Designing a minibinder against ribosomal protein uL16

The target was large ribosomal subunit protein uL16 from Chlorobaculum tepidum.

Target sequence: MLMPKRVQYRKTQRGRMKGNAQRGTAVTFGSFGLKAMEPAWITSRQIEAARIAMNRYMKRDGKIWIRIFPDKPVSKKPAETRMGSGKGSPEFWVAVVKPGRVMFEADGVPREVAVEAFRLAAKKLPIKTKFIVRPDYEG

Starting binder sequence: EEDEEEDEEEDERRLNVLDEAVRRAKAFAGRGRMSRAELLREYRRIFRQAAREMDLDPETMEQWVKAMVAGVLRLQREHPEDFPPQ

Predicted starting complex, target first:
């Protein structure tokens, strides 16, 4: 029973389609980044809430880049329970993130400012995150 | 230290602006099958107004619009029965 069929279709669906992020895994525009550590659908509202939190803390002293974009419309919250739901339910737009995806970047502020700004942004997100620094940053 | 409540009220206002723009974008896309150009034109109009109220920079707004249009076009291909010709 060494049939690749069973192993192949299971492994292919899980290992290739789930995996870590394939793109947007490195800090590219700024010096600091906020990386997703779990897979998730992040709503447009959550992205904006995080942006607001960072902007309020940093004011206009630095620059923030948003690296995730809500390109997936959904009829309801991402859950398997849609039963009994009527038509006309609010729709949401989500960004699909995988672990390793850089979601936000920052520059133009000291490291400790970026750390706190990203901590506040992370409170608005539904997943664990990690603060990262561009490899060639010289603080 | 009541700044936190005032901040929450302002955040909610900005988020409600976003919610309205998203609702308008959904309503437009639901009217039937549309081209990329039609979707871009209307979504840019909707989100340009919203971005001013949300203090969202034009580059980010444009990236959001393009992403949302791509999502609608994908749904039109995958579920053509939900997007009848106009």
């Amino acid at each position: 029973m060494l049939m690749p069929k069973r192993v192949q279709y299971r492994k292919t669906q899980r290992g290739r389609m789930k995996g870590n992020a394939q793109r947007g895994t490195a800090v590219t525009f700024g010096s600091f980044g906020l990386k997703a550590m779990e897979p998730a659908w992040i709503t447009s509202r959550q992205i904006e809430a995080a942006r607001i939190a960072m902007n309020r803390y940093m004011k206009r002293d630095g620059k923030i880049w948003i690296r995730i974009f809500p390109d997936k419309p959904v009829s309801k919250k991402p859950a398997e329970t849609r039963m009994g739901s009527g038509k006309g339910s609010p729709e949401f737009w989500v960004a699909v993130v995988k672990p390793g995806r850089v979601m936000f970047e920052a520059d133009g502020v000291p490291r400790e400012v970026a750390v706190e700004a990203f901590r506040l942004a992370a409170k608005k997100l539904p997943i664990k995150t990690k603060f990262i620094v561009r490899p060639d940053y010289e603080g | 230290e009541e700044d936190e409540e005032e901040d929450e009220e302002e955040d909610e206002r900005r988020l409600n602006v976003l919610d309205e723009a998203v609702r308008r974008a959904k309503a437009f896309a639901g009217r039937g099958r549309m081209s990329r150009a039609e979707l871009l034109r209307e979504y840019r109009r909707i989100f340009r107004q919203a971005a001013r109220e949300m203090d969202l920079d034009p580059e980010t707004m444009e990236q959001w619009v393009k992403a949302m249009v791509a999502g609608v076009l994908r749904l039109q291909r995958e579920h053509p029965e939900d997007f009848p010709p106009q």

All structures and outcomes here came from comparing computed predictions, and none was measured.

Round 1 tried Arg14Leu + Asp19Leu + Val72Ile in the binder. With these engineered in, the target was predicted to find it a looser partner than the starting design. On the binder's first helix, Asp19 had formed a salt bridge with target Arg45, whereas the uncharged Leu19 could only rest against it. Binder positions 14 and 72 kept their respective contacts with target Ile52 and Trp93, so the lost charge pair was the likeliest cost. The starting design stayed.

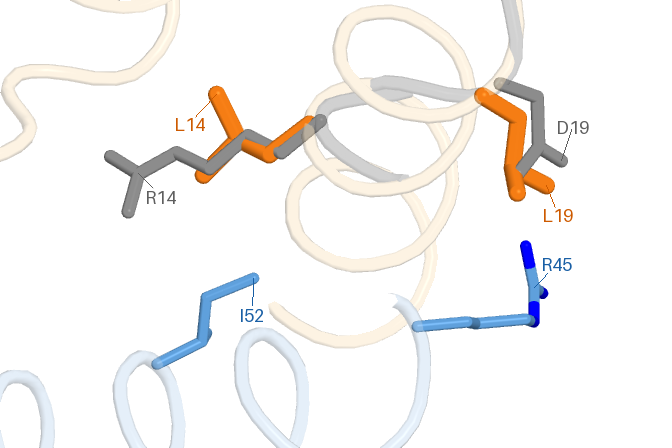
Arg14Leu and Asp19Leu beside target Arg45 and Ile52, with old side chains gray, new ones orange and target residues blue. Here and below, any dashes link polar atoms that lie close in one sampled model; the text goes by what most predictions agree on, which may be fewer bonds.

In round 2, the Asp11Ile + Gln63Ile + Gly71Asn variant was predicted to engage the target far less strongly than the starting design did. It could not be placed reliably, leaving only the old contacts as evidence. Binder Asp11 had paired with target Arg56, which isoleucine could not do. On the binder's third helix, Gln63 had lain against target Phe69, and Gly71 had grazed target Asp71 and Pro73. Lost charge or added bulk may have been responsible, and nothing was kept.

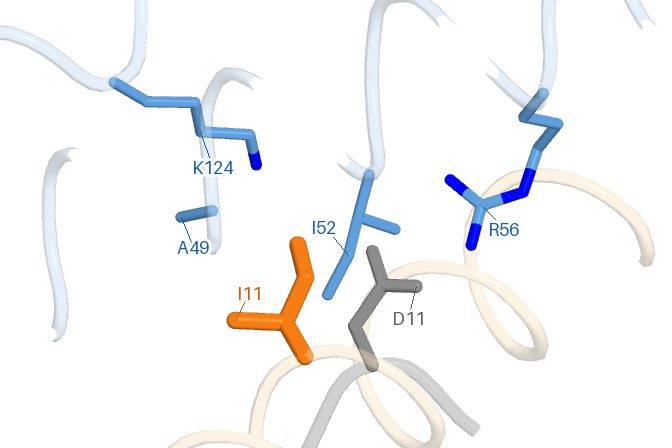
Asp11Ile, overlaid on the earlier pose, near target Ala49, Ile52 and Arg56.

Round 3 made the change Lys26Asn + Tyr43Phe + Gln63Met. The predicted effect on the binder's hold: tighter. Binder Lys26 had leaned on target Glu91. Asn26 instead touched target Pro90 and hydrogen-bonded both to its backbone and to target Trp93, a role suited to a short amide that can donate and accept hydrogen bonds. Binder Met63 kept the contact with target Phe69, and Phe43 lost the tyrosine's faint touch on target Trp93. The new bonds offered a plausible explanation, though no replacement was tested alone. All three were carried forward.

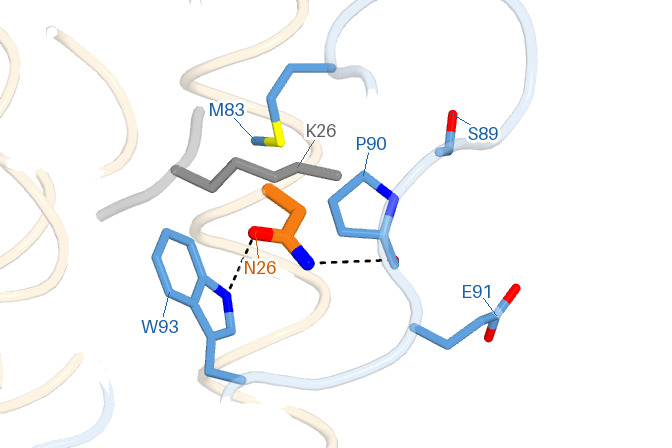
Lys26Asn with target Pro90, Glu91 and Trp93.

With Asn16Asp + Met63Leu + His79Phe, in round 4, the binder was expected to bind far less avidly than the best design so far. No dependable bound arrangement emerged. Binder Asn16 had only brushed target Arg45, and His79 had lacked a regular partner, whereas Met63 had rested on target Phe69. Branched leucine may have fitted that ring less well than flexible methionine, but the cause remained uncertain. The replacements were dropped.

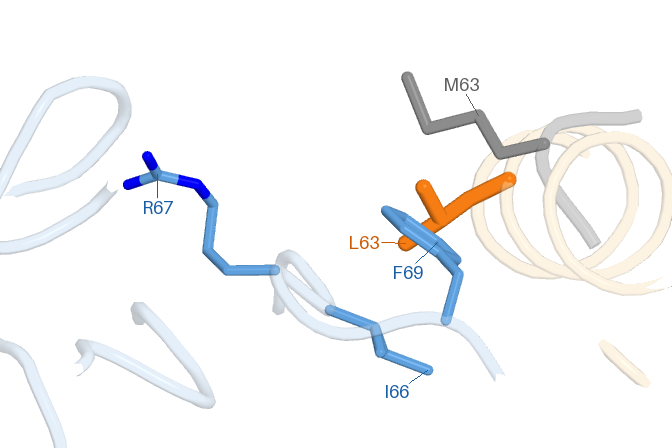
Met63Leu, overlaid on the earlier pose, near target Ile66, Arg67 and Phe69.

Round 5 tested Asn26Ile + Gly71Tyr + Phe83Val, and the computed call was far worse, with no trustworthy placement on the target. Isoleucine's side chain could not reproduce the hydrogen bonds from binder Asn26 to target Pro90 and Trp93. Tyrosine also put a large ring where binder Gly71 had skimmed target Asp71 and Trp93, possibly crowding them. Binder Phe83 had made no lasting contact. The round 3 design stood.

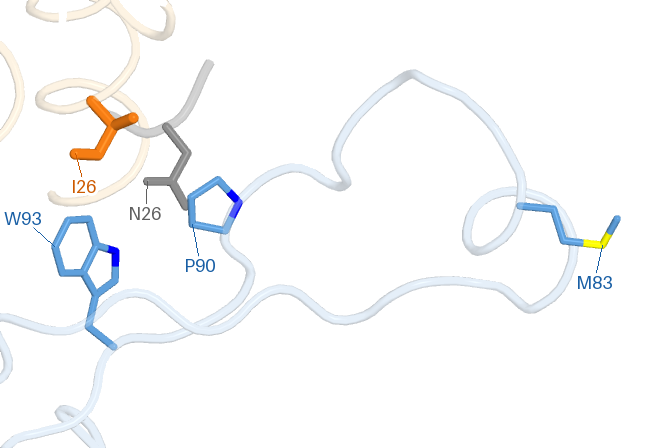
Asn26Ile with target Met83, Pro90 and Trp93.

When Asp55Leu + Val72Leu + Asp82Leu was engineered into the binder in round 6, the target was predicted to find it a much looser partner. The variant's position was unresolved. Previously, binder Asp55 had made a backbone hydrogen bond to target Arg51, Val72 had met target Trp93, and Asp82 had formed a salt bridge with target Arg82. Greasy side chains may have suited the binder's loops poorly, or the longer Leu72 may have disturbed the fit. None was retained.

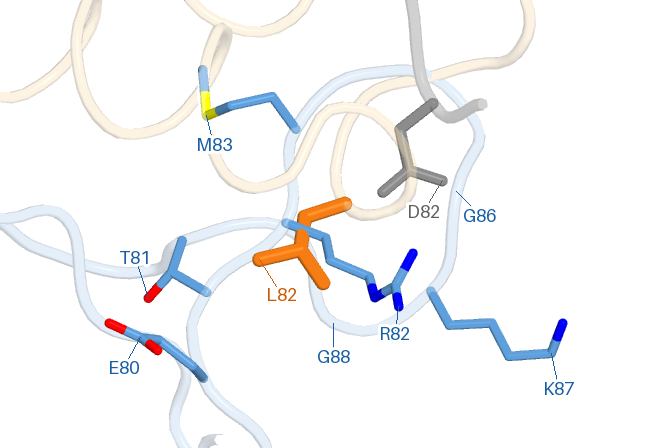
Asp82Leu, overlaid on the earlier pose, near target Thr81, Arg82 and Met83.

In round 7, the Leu15Phe + Leu18His + Glu81Gln variant engaged the target, as modelled, far less strongly than the best design so far did. Its bound structure was too uncertain to read. Binder Leu15 had nestled among target Arg45, Glu48, Ala49 and Ile52, with Leu18 against target Ser44 and Glu48. Rigid rings may have fitted this target helix badly, and neutralizing binder Glu81 also ruled out its salt bridge with target Arg82. The variant was set aside.

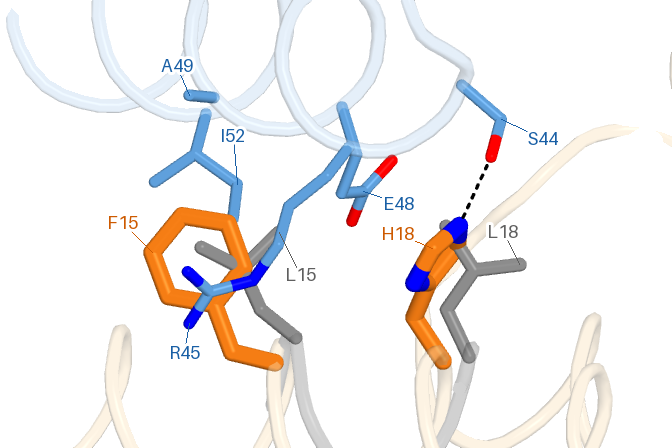
Leu15Phe and Leu18His with target Ser44, Arg45, Glu48, Ala49 and Ile52.

Round 8 made the change Gln49Glu + Trp64Phe + Ala70Asp. The predicted effect on the binder's hold: much tighter. Binder Trp64 had covered target Ser44, Ile47, Phe69 and Pro70. The smaller Phe64 exchanged the serine contact for one with target Ile66, and binder Ala67 gained contact with target Phe69. A compact, nonpolar ring probably sat better in this largely hydrophobic patch. Binder positions 49 and 70 had no consistent partners before or after, although their new negative charges might have helped against this basic target. All three replacements were carried forward.

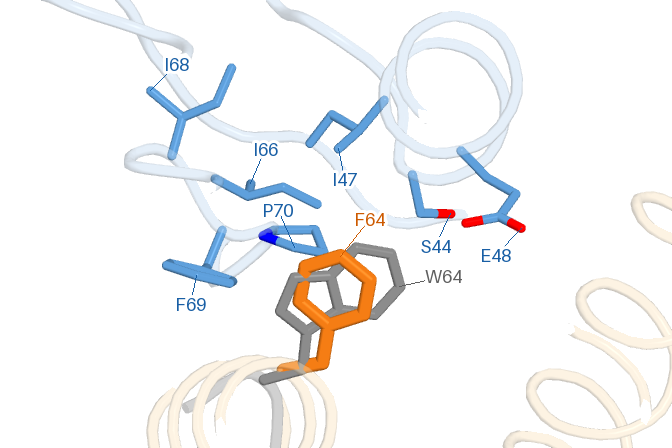
Trp64Phe with target Ser44, Ile47, Ile66, Phe69 and Pro70.

With Met54Gly + Asp55Asn + Asp82Ala, in round 9, the binder was expected to bind more avidly than the round 8 design. Binder Met54 had touched target Glu48, and both it and Asp55 had made backbone hydrogen bonds to target Arg51. These contacts vanished, while position 82 had already lost its partner. Elsewhere, binder Leu56 moved from target Arg51 to Glu48, binder Asp57 met target Arg51, and binder Asn16 hydrogen-bonded to target Arg45. Binder Leu15 and Leu18 let go of target Ile52 and Ser44, respectively. Any benefit thus seemed indirect, perhaps because glycine let the end of the second helix and its loop resettle. This became the best design so far.

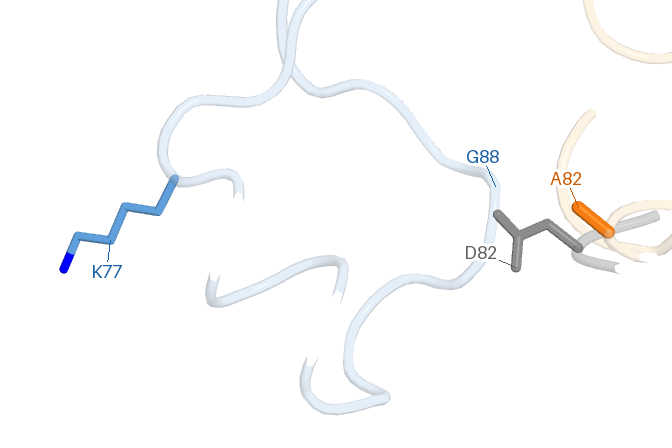
Asp82Ala with target Lys77 and Gly88.

Round 10 tested Arg74Tyr + Leu75Gly + Phe83His, and the computed call was essentially no difference. Binder Arg74 had hydrogen-bonded to the backbone of target Asp71, and Leu75 had touched target Pro73. Both contacts disappeared, and binder position 83 remained without a partner. This end of the third helix apparently contributed little, a reminder that a visible contact need not be an important one. The round 9 design was retained.

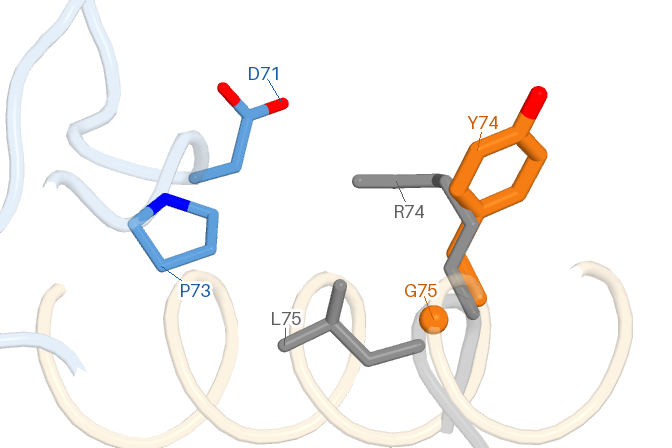
Leu75Gly and Arg74Tyr with target Asp71 and Pro73.

When Arg14Ala + Leu15Tyr + Asp19Glu was built into the binder in round 11, the target was predicted to find it a far looser partner. Binder Ala14 no longer reached target Ile52, and Tyr15 touched target Arg45 and Ala49 but lost the leucine's contact with target Glu48. Binder Glu19 preserved the salt bridge with target Arg45. The contacts gained in round 9 by binder Asn16, Leu56 and Asp57 also disappeared. Together with round 7, this suggested that a ring at position 15 disturbed the seating of the first helix. Nothing was kept.

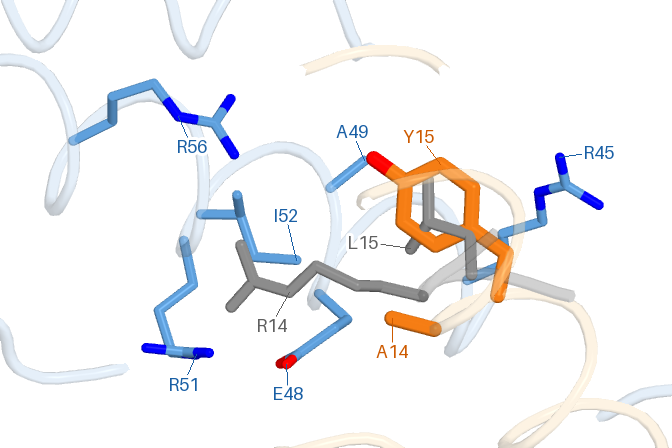
Leu15Tyr and Arg14Ala with target Arg45, Glu48, Ala49 and Ile52.

In round 12, the Asn26Asp + Leu56Phe + Phe64Trp variant was predicted to engage the target less strongly than the best design so far did. Binder Asp26 kept the hydrogen bond to target Trp93 but traded target Pro90 for a salt bridge with target Arg10. Binder Phe56 still touched target Glu48, while Trp64 left that residue and reached target Phe69. The binder shifted, gaining contacts with target Tyr9 while its Met63 lost target Ile66 and Pro70. This agreed with a preference for phenylalanine at position 64 without proving it. The variant was dropped.

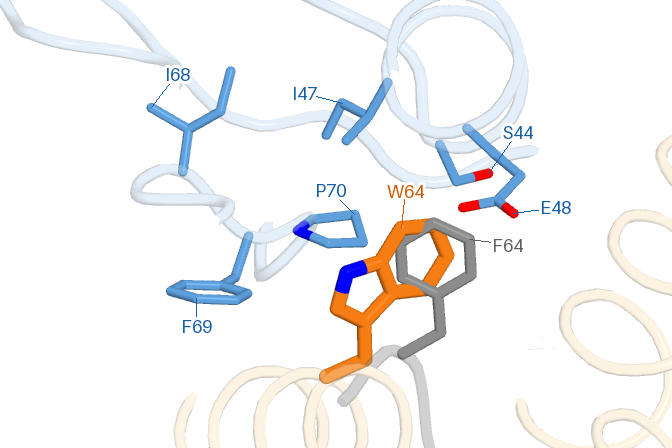
Phe64Trp with target Ser44, Ile47, Glu48, Phe69 and Pro70.

Round 13 made the change Asp11Val + Leu18Gln + Arg74Val. The predicted effect on the binder's hold: looser. Binder Val11 touched target Ile52 but gave up the salt bridge with target Arg56. Binder Gln18 stayed against target Glu48 and added a hydrogen bond to the backbone of target Ser44, while binder Leu56 slipped off that glutamate. Binder Val74 lost the bond to target Asp71, which had seemed dispensable in round 10, so suspicion fell mainly on positions 11 and 18. The round 9 design stood.

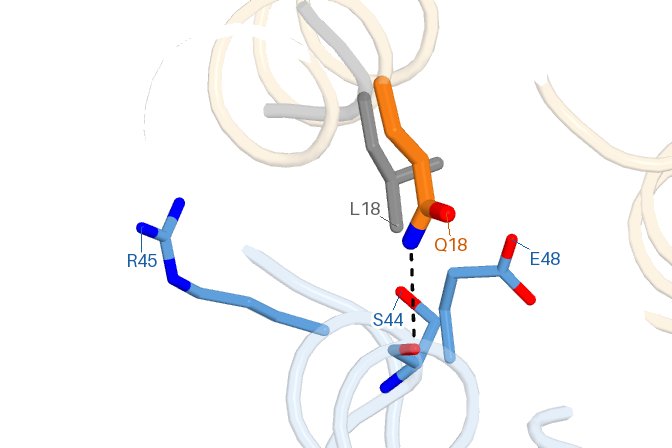
Leu18Gln with target Ser44, Arg45 and Glu48.

With Leu18Asp + Gly30Gln + Thr60Asp, in round 14, the binder was expected to bind far less avidly. No convincing complex was obtained. Binder Leu18 had lain against target Glu48, where aspartate would face a like charge. Binder Thr60 had touched target Ile66, a nonpolar neighbor that could not compensate a carboxylate for losing water. Either mismatch could have mattered, whereas binder Gly30 had no regular contact to lose. The replacements were discarded.

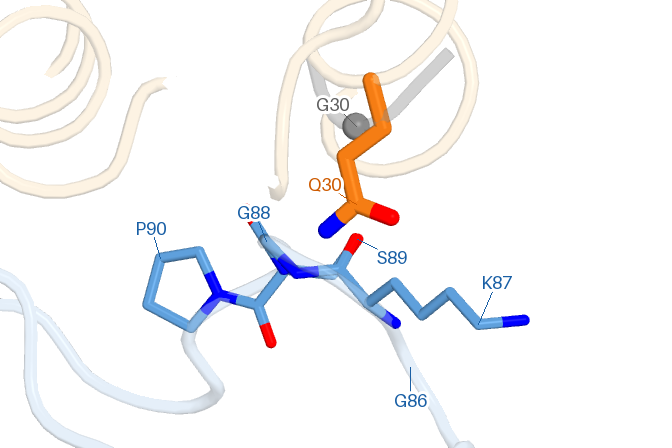
Gly30Gln, overlaid on the earlier pose, near target Gly86 through Pro90.

Round 15 tested Leu18Ile + Met61Lys + Phe64His, and the computed call was far worse. Binder Phe64 had by now spanned target Ser44, Ile47, Glu48 and Pro70, but His64 retained only the serine. Binder Ile18 kept target Glu48 and added target Ser44, and Lys61 lost only a glancing touch on that glutamate. Despite some new contacts elsewhere, binder Asp7 lost its salt bridge with target Arg56, and Thr60 left target Ile66. The smaller, more polar ring at position 64 was the most plausible cause. Nothing was carried forward.

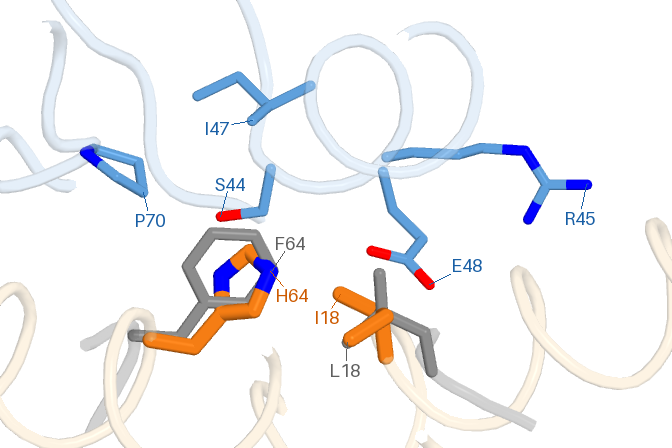
Phe64His and Leu18Ile with target Ser44, Ile47, Glu48 and Pro70.

In round 16, the Asn26Glu + Asn55Asp + Met63Arg variant was predicted to engage the target about as strongly as the best design so far did. Binder Glu26 exchanged the bonds to target Pro90 and Trp93 for one to the backbone of target Glu91, close to that residue's like charge. Binder Arg63 kept target Phe69 but lost target Ile66 and Pro70, and position 55 stayed unengaged. New contacts, including binder Val22 with target Trp93 and binder Phe64 with target Phe69, may have balanced the losses. The round 9 design stayed.

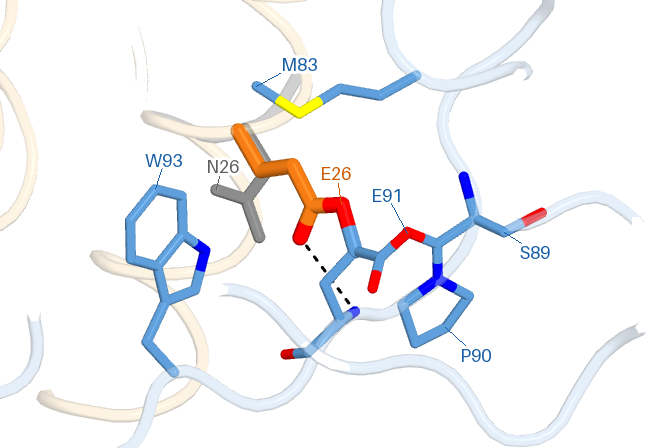
Asn26Glu with target Pro90, Glu91 and Trp93.

Round 17 made the change Asn16Tyr + Met68Leu + Gly71Trp. The predicted effect on the binder's hold: much looser, with no reliable position on the target. Binder Asn16 had hydrogen-bonded to target Arg45, and Met68 had rested on target Trp93. Tryptophan at binder position 71 added great bulk close to target Asp71 and Trp93. As in rounds 2 and 5, crowding there was a reasonable inference, though other replacements always accompanied it. The variant was not kept.

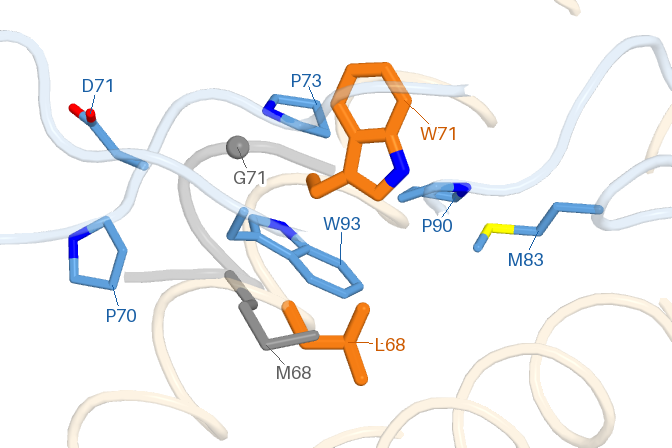
Gly71Trp and Met68Leu with target Pro70, Asp71, Pro73 and Trp93.

The best design overall was that of round 9, predicted to bind far better than the start and modelled with a confident interface. It carried Lys26Asn + Tyr43Phe + Gln49Glu + Met54Gly + Asp55Asn + Gln63Met + Trp64Phe + Ala70Asp + Asp82Ala.

Final binder sequence: EEDEEEDEEEDERRLNVLDEAVRRANAFAGRGRMSRAELLREFRRIFREAAREGNLDPETMEMFVKAMVDGVLRLQREHPEAFPPQ

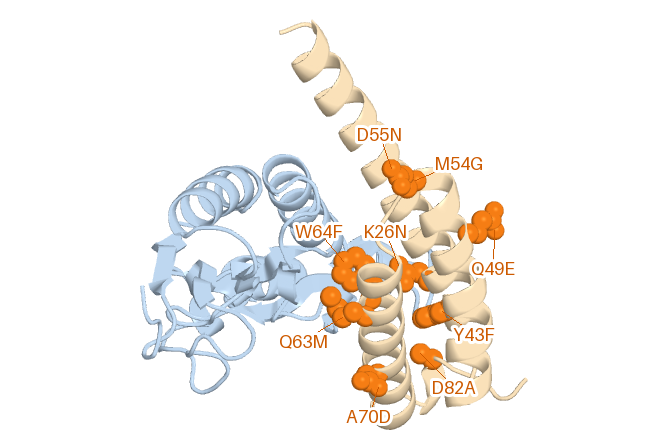
The final complex, with the target pale blue, the binder pale orange and side chains that differ from the start as orange spheres.

The predictions favored a binder that held uL16 mainly through its first and third helices, though each preference was inferred from grouped replacements. On the first helix, they favored acidic side chains facing arginines: binder Asp7 and Asp11 toward target Arg56, and binder Glu12 and Asp19 toward target Arg45. Leucines at binder positions 15 and 18 suited the target helix around Glu48. Binder position 26 called for a hydrogen-bonding side chain, with asparagine linking target Pro90 and Trp93 and glutamate apparently tolerated.

On the third helix, the predictions favored binder Phe64 against target Ile47 and Pro70, a long, flexible side chain such as methionine at position 63 against target Phe69, binder Met68 and Val72 beside target Trp93, and glycine at binder position 71. The contacts of binder positions 74 and 75 appeared expendable. The choices to avoid in the binder were nonpolar residues at 11, 19 or 26, aromatic rings at 15, aspartate at 18 or 60, leucine or isoleucine at 63, histidine or tryptophan at 64, and added bulk at 71.